# Antibody mutations at the U-box domain of ubiquitin conjugation factor E4 A

The target is the U-box domain of ubiquitin conjugation factor E4 A from Pongo abelii.

Target sequence: DACDEFLDPIMSTLMCDPVVLPSSRVTVDRSTIARHLLSDQTDPFNRSPLTMDQIRPNTELKEKIQRWLAERKQQ

Starting antibody Fv, numbered sequentially along each chain: VH: QVQLQESGPGLVKPSQTLSLTCSFSGFSLSTPLMGVGWIRQPSGKGLEWLAHIVSGVIRAYNPSLKSRLTISKDTSKNQVSLKITSVTAADTAVYFCARVNIELQALDSWGQGTLVTVSS VL: DIQMTQSTSSLSASVGDRVTITCRASQSIGKRLNWYQQKPGKAVKLLIYWASSLGSGVPSRFSGSGSGTDYTLTISSLQQEDFATYFCQQYDVHGSTFGQGTKLEIK

Structure prediction before any mutation:
Amino acid sequence: DACDEFLDPIMSTLMCDPVVLPSSRVTVDRSTIARHLLSDQTDPFNRSPLTMDQIRPNTELKEKIQRWLAERKQQ
Amino acid sequence: QVQLQESGPGLVKPSQTLSLTCSFSGFSLSTPLMGVGWIRQPSGKGLEWLAHIVSGVIRAYNPSLKSRLTISKDTSKNQVSLKITSVTAADTAVYFCARVNIELQALDSWGQGTLVTVSS
Amino acid sequence: DIQMTQSTSSLSASVGDRVTITCRASQSIGKRLNWYQQKPGKAVKLLIYWASSLGSGVPSRFSGSGSGTDYTLTISSLQQEDFATYFCQQYDVHGSTFGQGTKLEIK
């Protein structure tokens, strides 16, 4: 389901700023991982060390979400 | 308590699609960092990991079988299904489902398994 | 793709023996290594996760160790109920691989 791909796997909310966690290669919302890193400096999906500066934007997914939102508005 | 039970057709003819369902209780697919995985075991052989769905949204598949596998969920029914297309005798196996626990990085509860035979 | 090798497919031992089963990964896996026990007619049981952590309800005679590519499962004093096949597994959110299994037969 395309909707599942767009959801943050921790919060189950639509991602606004999807980012890739380099070790696990899982995409989450930036706000979600930022909160997690305040208390635990690890990737939540494999416990590898993780800091905020290692995170990369997932621009392809962000564009897919924006297109999907635009298509729903025109319906 | 966590329980998982597999159901499937028992017998499938070659070239058809094998459909399996895992029904579970004691946890939900909406629980973060939990999921359901599928594993198979041909008679007298080892365990082969097939696929999982984690946090209700992250799907992964055995790369050697990926083109033939589809994992799907029904959150309201506590069910996860696996389809395997174009089956051959090599797909004859006992099929297990198991709970994925990402905090443990492990399959911490398993079903008893269901035998599927691919035969004319 | 990560391969897991259990070089011994079968071994025999007596009740009371100390038994060691080995598992080798094709690359370092950061202790994300599990051990499972399979008995005929029973559900597969998680014995060890994170290379050395005991699963729920697992007797203390079972222990795991290792790092990098080399991992072991040890049964410190083998019991009659430990007759089973033992599998190692590398687990990752994007996929997983099992070793081929080691069947432990009690003399």
């Amino acid at each position: 389901d395309a909707c599942d791909e767009f959801l943050d796997p921790i919060m189950s909310t639509l991602m606004c700023d999807p980012v890739v966690l380099p070790s696990s290669r899982v995409t989450v919302d930036r706000s979600t991982i930022a909160r997690h890193l305040l208390s635990d400096q690890t990737d939540p999906f494999n416990r590898s060390p993780l800091t905020m500066d290692q995170i990369r934007p997932n621009t392809e997914l962000k564009e897919k979400i924006q297109r999907w939102l635009a298509e729903r508005k025109q319906q | 308590q966590v329980q998982l039970q597999e159901s499937g057709p028992g017998l499938v003819k070659p070239s058809q699609t094998l459909s399996l369902t895992c029904s579970f209780s004691g946890f939900s697919l909406s629980t973060p960092l939990m999921g359901v995985g599928w594993i198979r075991q041909p008679s007298g052989k080892g365990l082969e990991w097939l696929a999982h769905i984690v946090s209700g949204v992250i799907r992964a598949y055995n790369p050697s079988l990926k083109s033939r596998l589809t994992i799907s969920k029904d959150t309201s029914k506590n069910q996860v299904s696996l389809k395997i297309t174009s089956v051959t005798a090599a797909d004859t196996a006992v099929y297990f489902c198991a709970r994925v626990n990402i905090e443990l990085q492990a399959l911490d509860s398993w079903g008893q398994g269901t035998l599927v035979t691919v035969s004319s | 793709d990560i391969q897991m090798t259990q070089s011994t497919s079968s071994l025999s031992a007596s009740v009371g023996d100390r038994v060691t089963i080995t598992c080798r990964a094709s690359q370092s896996i950061g202790k994300r290594l599990n051990w499972y026990q399979q008995k005929p007619g029973k559900a597969v049981k998680l014995l060890i996760y994170w290379a050395s952590s005991l699963g729920s309800g697992v007797p203390s005679r079972f222990s795991g160790s290792g790092s990098g590519t080399d991992y072991t499962l040890t049964i410190s004093s083998l019991q009659q109920e430990d007759f089973a096949t033992y599998f190692c597994q590398q687990y990752d959110v994007h996929g997983s691989t099992f070793g081929q299994g080691t069947k432990l037969e009690i003399k």

Every structure and outcome described here comes from computed predictions, and no affinity has been measured.

## Heavy-chain CDR-H2 around target P9

The first mutant changes I to Y at heavy-chain position 58, and predicted affinity decreases. The isoleucine lies against a nonpolar patch formed by target P9, V26 and F45, whereas the tyrosine only grazes P9. Light-chain V93 picks up contact with target F45, but the large aromatic ring seems to fit the patch poorly. The starting design remains the template, meaning the best design so far, on which each mutant is built and against which it is judged.

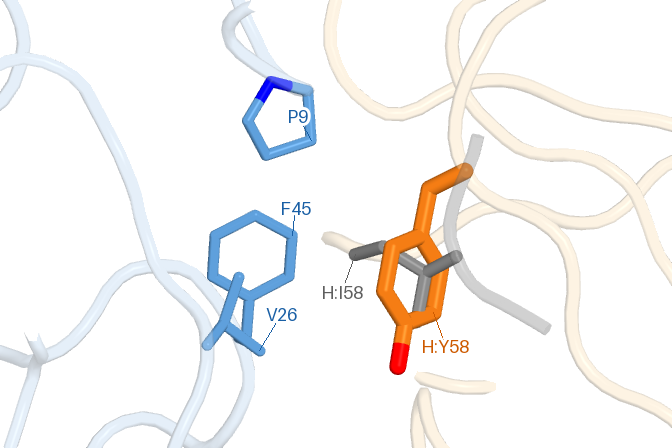
I to Y at heavy-chain position 58, with the old side chain in gray, the new one in orange, and target P9, V26 and F45 in blue. Each close-up shows one of several predicted models, with close polar atoms joined by dashes; only those that persist from model to model count as bonds in the text.

Changing V to I at heavy-chain position 57 gives a predicted gain. The valine touches target D4 and P9, while the isoleucine touches L7 and P9. Its extra carbon probably lets it reach the target leucine, a better partner for a hydrocarbon side chain than a charged aspartate. This mutant becomes the template.

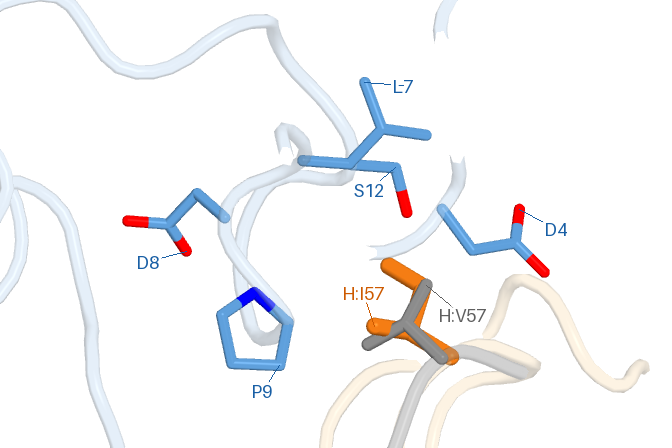
V to I at heavy-chain position 57, with target D4, L7, D8, P9 and S12.

## Light-chain CDR-L2 beside target R47

With W to Y at light-chain position 50, predicted affinity is about the same. The tryptophan rests against target N46 and R47. The tyrosine keeps the R47 contact, and heavy-chain Q105 takes up contact with N46. Either aromatic ring appears to offer an adequate surface for the target arginine, and the template keeps W50.

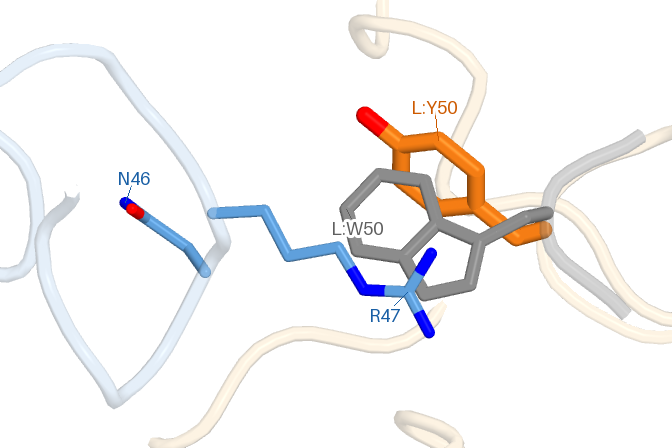
W to Y at light-chain position 50, with target N46 and R47.

## Heavy-chain loops around target F45

The next mutant combines I to L at heavy-chain position 58 with E to K at heavy-chain position 103, and predicted affinity increases. The leucine holds on to target P9 and F45 but leaves V26, while heavy-chain I57 gains contact with target S12. Position 103, in CDR-H3, hydrogen-bonds to target R47 through its own backbone, and that bond survives the charge reversal. This comparison alone cannot divide the credit, and both mutations enter the template.

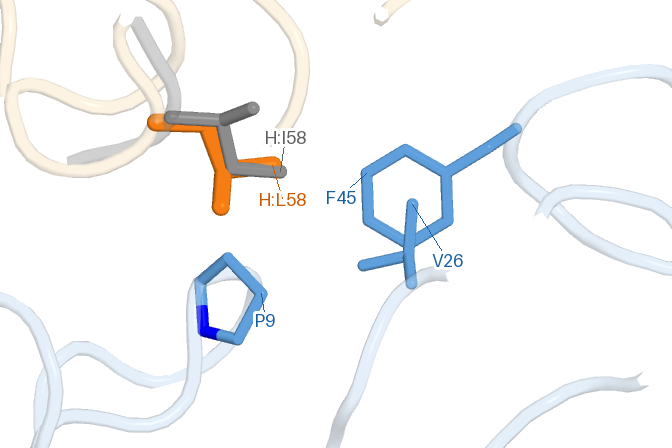
I to L at heavy-chain position 58, with target P9, V26 and F45.

The reverse mutation, L to I at heavy-chain position 58, brings a predicted loss. The isoleucine recovers target V26 and still meets P9 and F45, so touching more residues is no guarantee of improvement. Since heavy-chain K103 is held constant, this mutant isolates a preference for leucine, perhaps because branching farther from the backbone suits the shape of the patch. L58 stays.

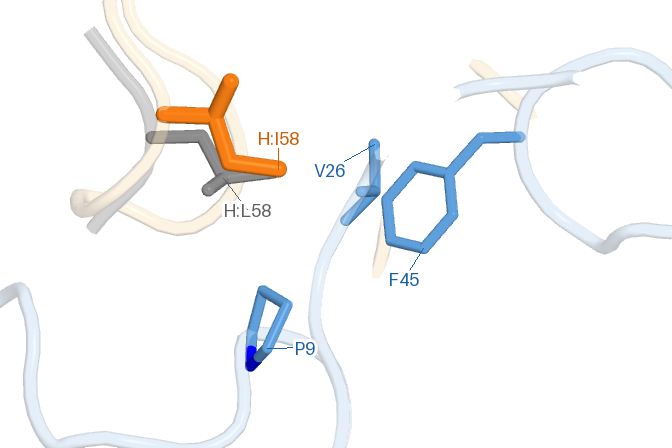
L to I at heavy-chain position 58, with target P9, V26 and F45.

Pairing L to M at heavy-chain position 33 with L to V at heavy-chain position 58 produces a large predicted loss. In CDR-H1, the methionine extends the leucine's contact with target F45 to I10 and P44 as well. The shorter valine, however, has no lasting hold on the target, and heavy-chain I57 loses target S12. Withdrawal from P9 and F45 at position 58 is a plausible cause, though the methionine may contribute. Neither mutation is kept.

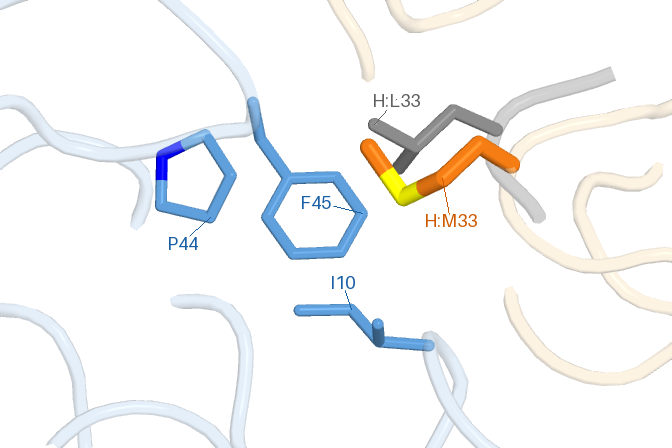
L to M at heavy-chain position 33, with target I10, P44 and F45.

## CDR-L3 and CDR-H3 near target S24, N46 and R47

Predicted affinity increases with H to N at light-chain position 94. Both residues hydrogen-bond to the backbone of target S24. The asparagine gives up the histidine's contact with target R25, and heavy-chain L58 now reaches target V26. A compact amide may preserve the bond while letting the nearby surfaces settle together. N94 joins the template.

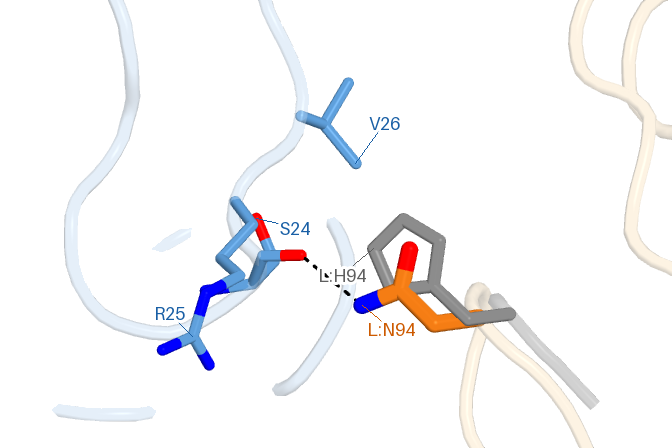
H to N at light-chain position 94, with target S24, R25 and V26.

Mutating L to D at heavy-chain position 104 leaves predicted affinity essentially unchanged. The leucine makes no consistent contact with the target, while the aspartate forms a salt bridge with target R47. The attraction may be offset by the cost of stripping water from the charged groups. The template retains L104.

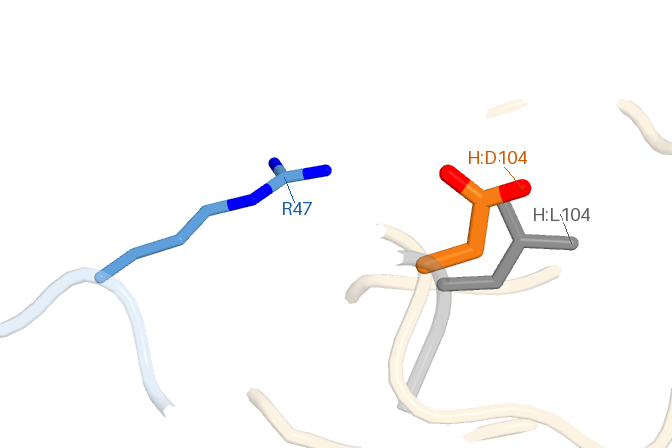
L to D at heavy-chain position 104, with target R47.

For D to Y at light-chain position 92, predicted affinity decreases sharply. The aspartate only brushes target N46, and the tyrosine finds no stable partner. Elsewhere, the backbone hydrogen bond from heavy-chain K103 to target R47 disappears. This suggests an indirect effect, in which adding the ring or removing the charge disturbs the neighboring loops. D92 is retained.

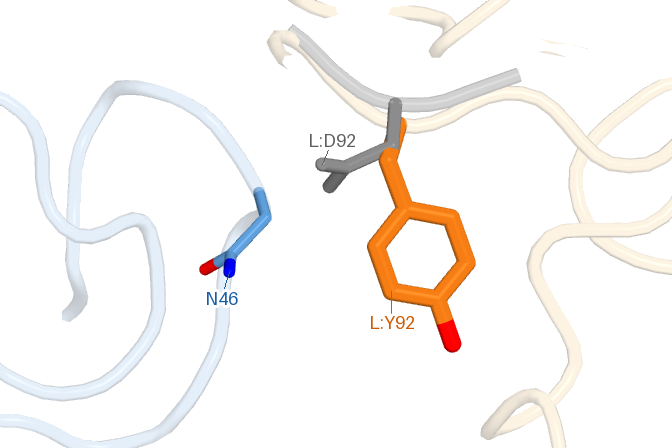
D to Y at light-chain position 92, with target N46.

## Heavy-chain CDR-H2 at target D4

A mutant with R to L at heavy-chain position 59 shows a predicted loss. The arginine forms a salt bridge with target D4, an acidic residue that also pairs with K73 of the heavy-chain framework. Leucine is shorter and uncharged and does not engage the target, so the missing charge pair is the likely explanation. The template keeps R59.

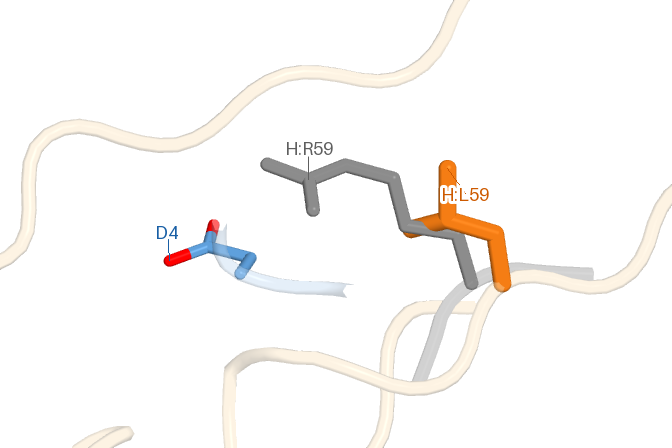
R to L at heavy-chain position 59, with target D4.

## The margins of CDR-L3 and CDR-H3

The mutation Y to F at light-chain position 91 yields a predicted gain. Neither ring is in sustained contact with the target, and light-chain V93 loses its contact with target V26, so the contacts do not explain the result. Removing the hydroxyl might alter packing within the antibody. F91 is carried forward.

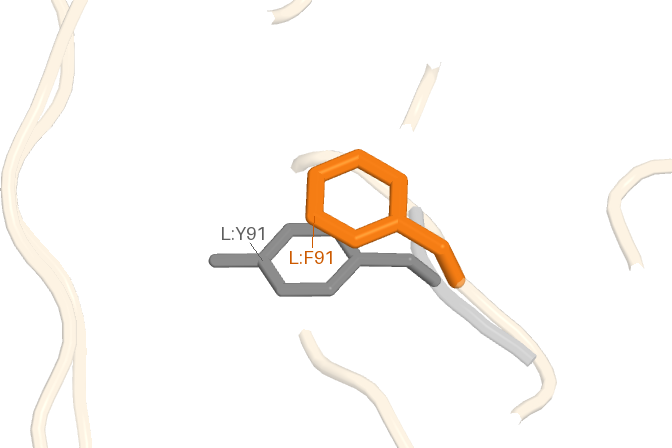
Y to F at light-chain position 91, with no target residue near enough to be drawn.

On this template, L to D at heavy-chain position 104 is tried again, with no appreciable change in predicted affinity. Here both leucine and aspartate merely skim target R47, and heavy-chain P32 loses contact with target I10. The aspartate thus shows no clear advantage with or without a salt bridge, and L104 remains.

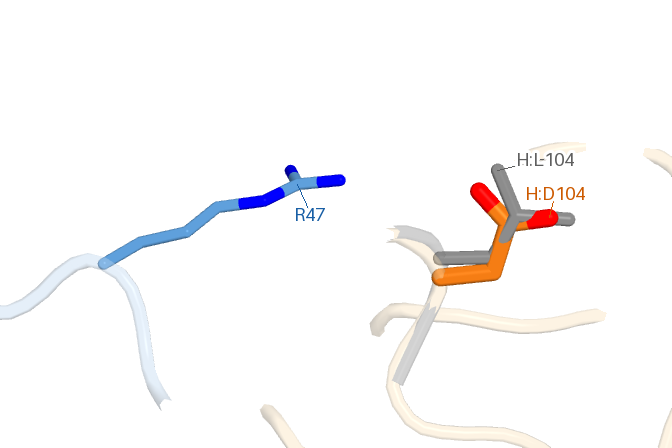
L to D at heavy-chain position 104 in the updated template, with target R47.

## Heavy-chain CDR-H2 at the backbone of target P9

Changing S to E at heavy-chain position 55 causes a large predicted loss. The serine hydrogen-bonds to the backbone of target P9. The glutamate lies against P9 without that bond, and heavy-chain P32 loses target I10. A carboxylate cannot donate a hydrogen bond as a hydroxyl does, and its charge is probably unwelcome beside this nonpolar surface. S55 stays in the template.

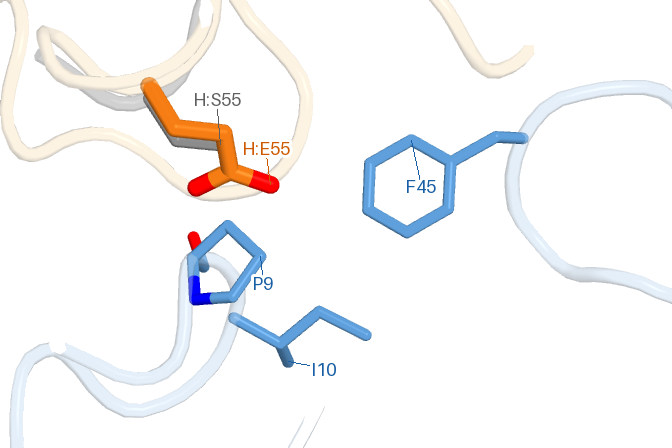
S to E at heavy-chain position 55, with target P9, I10 and F45.

## Both chains along the target loop from F45 to S48

Predicted affinity holds about level with R to S at light-chain position 32, in CDR-L1. The arginine leans on target N46, while the short serine makes no dependable contact. That interaction appears to contribute little, but the mutant offers no advantage and the template keeps R32.

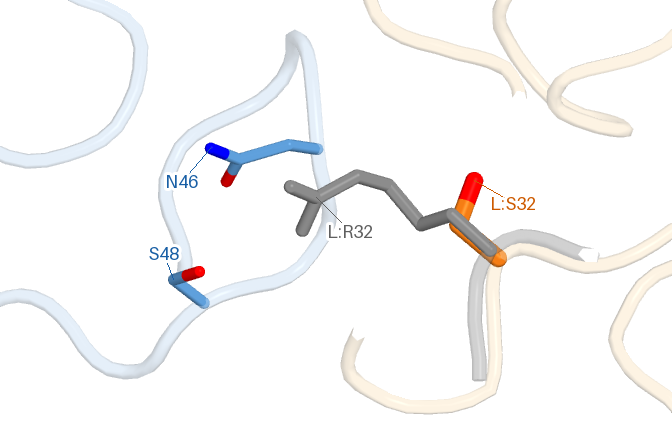
R to S at light-chain position 32, with target N46 and S48.

Together, Q to V at heavy-chain position 105 and R to Q at light-chain position 32 make little difference to predicted affinity. Heavy-chain Q105 hydrogen-bonds to the backbone of target F45, whereas the valine has only glancing contact with F45 and R47. Light-chain position 32 loosens its contact with target N46, which light-chain W50 now meets, and heavy-chain I57 loses target S12. The hydrogen bond seems dispensable in this combination, possibly because other packing compensates. Neither mutation is adopted.

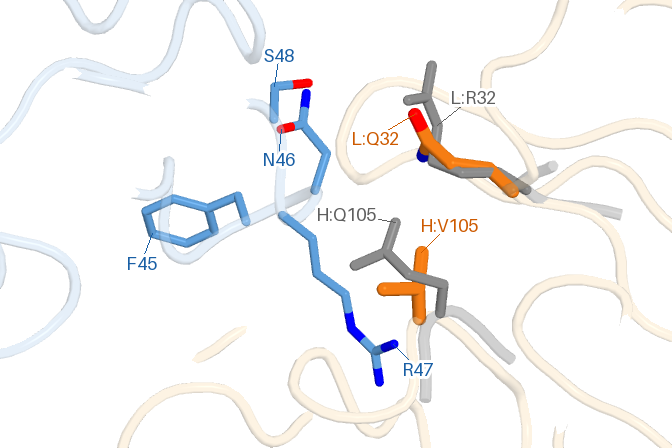
Q to V at heavy-chain position 105 and R to Q at light-chain position 32, with target F45, N46, R47 and S48.

When G to Y at heavy-chain position 56 accompanies Q to F at heavy-chain position 105, predicted affinity decreases steeply. The glycine lightly touches target D4, and the tyrosine adds only a faint contact with L7. The phenylalanine trades the hydrogen bond to target F45 for packing against F45, N46 and R47, and heavy-chain I57 loses target S12. The preceding mutant tolerates losing that bond and S12, so added bulk or the loss of glycine's backbone freedom is a likelier cause. Neither mutation can be singled out, and the template is unchanged.

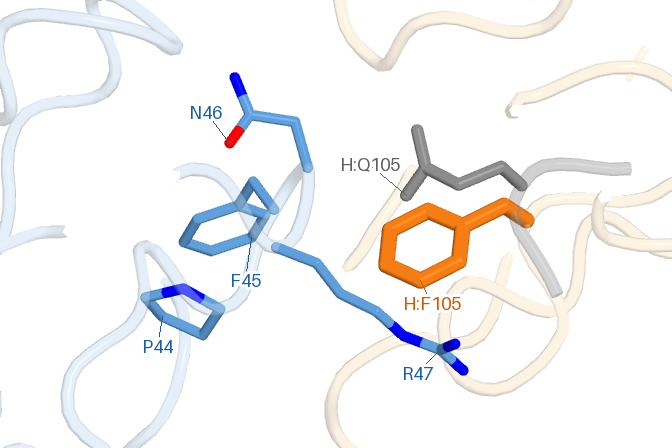
Q to F at heavy-chain position 105, with target P44, F45, N46 and R47.

## The whole interface

The best design overall shows a large predicted gain over the start, and its interface is modelled with confidence. Its heavy-chain mutations are V to I at position 57, I to L at position 58 and E to K at position 103. Its light-chain mutations are Y to F at position 91 and H to N at position 94.

Final sequence: VH: QVQLQESGPGLVKPSQTLSLTCSFSGFSLSTPLMGVGWIRQPSGKGLEWLAHIVSGILRAYNPSLKSRLTISKDTSKNQVSLKITSVTAADTAVYFCARVNIKLQALDSWGQGTLVTVSS VL: DIQMTQSTSSLSASVGDRVTITCRASQSIGKRLNWYQQKPGKAVKLLIYWASSLGSGVPSRFSGSGSGTDYTLTISSLQQEDFATYFCQQFDVNGSTFGQGTKLEIK

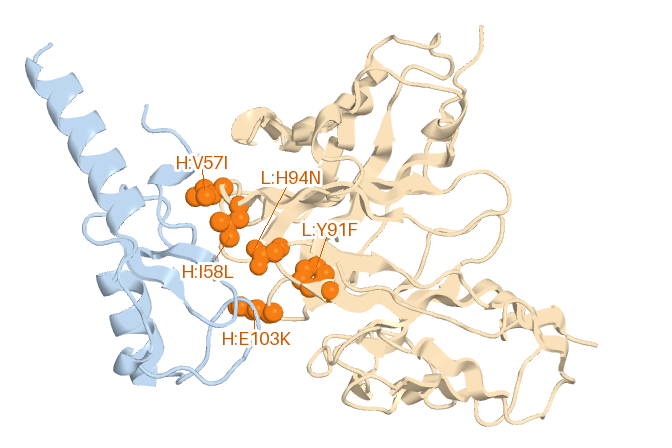
The final complex, with the target in pale blue, the antibody in pale orange, and side chains that differ from the start as orange spheres.

The predictions favor a binder that covers the target's nonpolar surface around L7, P9, V26 and F45 with well-fitted aliphatic side chains. Heavy-chain position 57 prefers isoleucine to valine, and position 58 does best with leucine among the residues tried. Heavy-chain L33 and I102 and light-chain V93 complete the packing around target F45.

Around that patch, they favor small polar residues that bond to the target backbone: heavy-chain S55 at target P9 and light-chain N94 at target S24. They also favor positive charge facing target D4, notably heavy-chain R59. Light-chain F91 and D92 are preferred despite having little or no direct contact. Beside target N46 and R47 there is some latitude, at light-chain positions 32 and 50 and heavy-chain position 104.

The changes to avoid, according to the predictions, are glutamate at heavy-chain position 55, tyrosine at 58, leucine at 59 and tyrosine at light-chain position 92, along with the heavy-chain pairs M33 with V58 and Y56 with F105. On this target, an added contact or salt bridge does not by itself raise predicted affinity.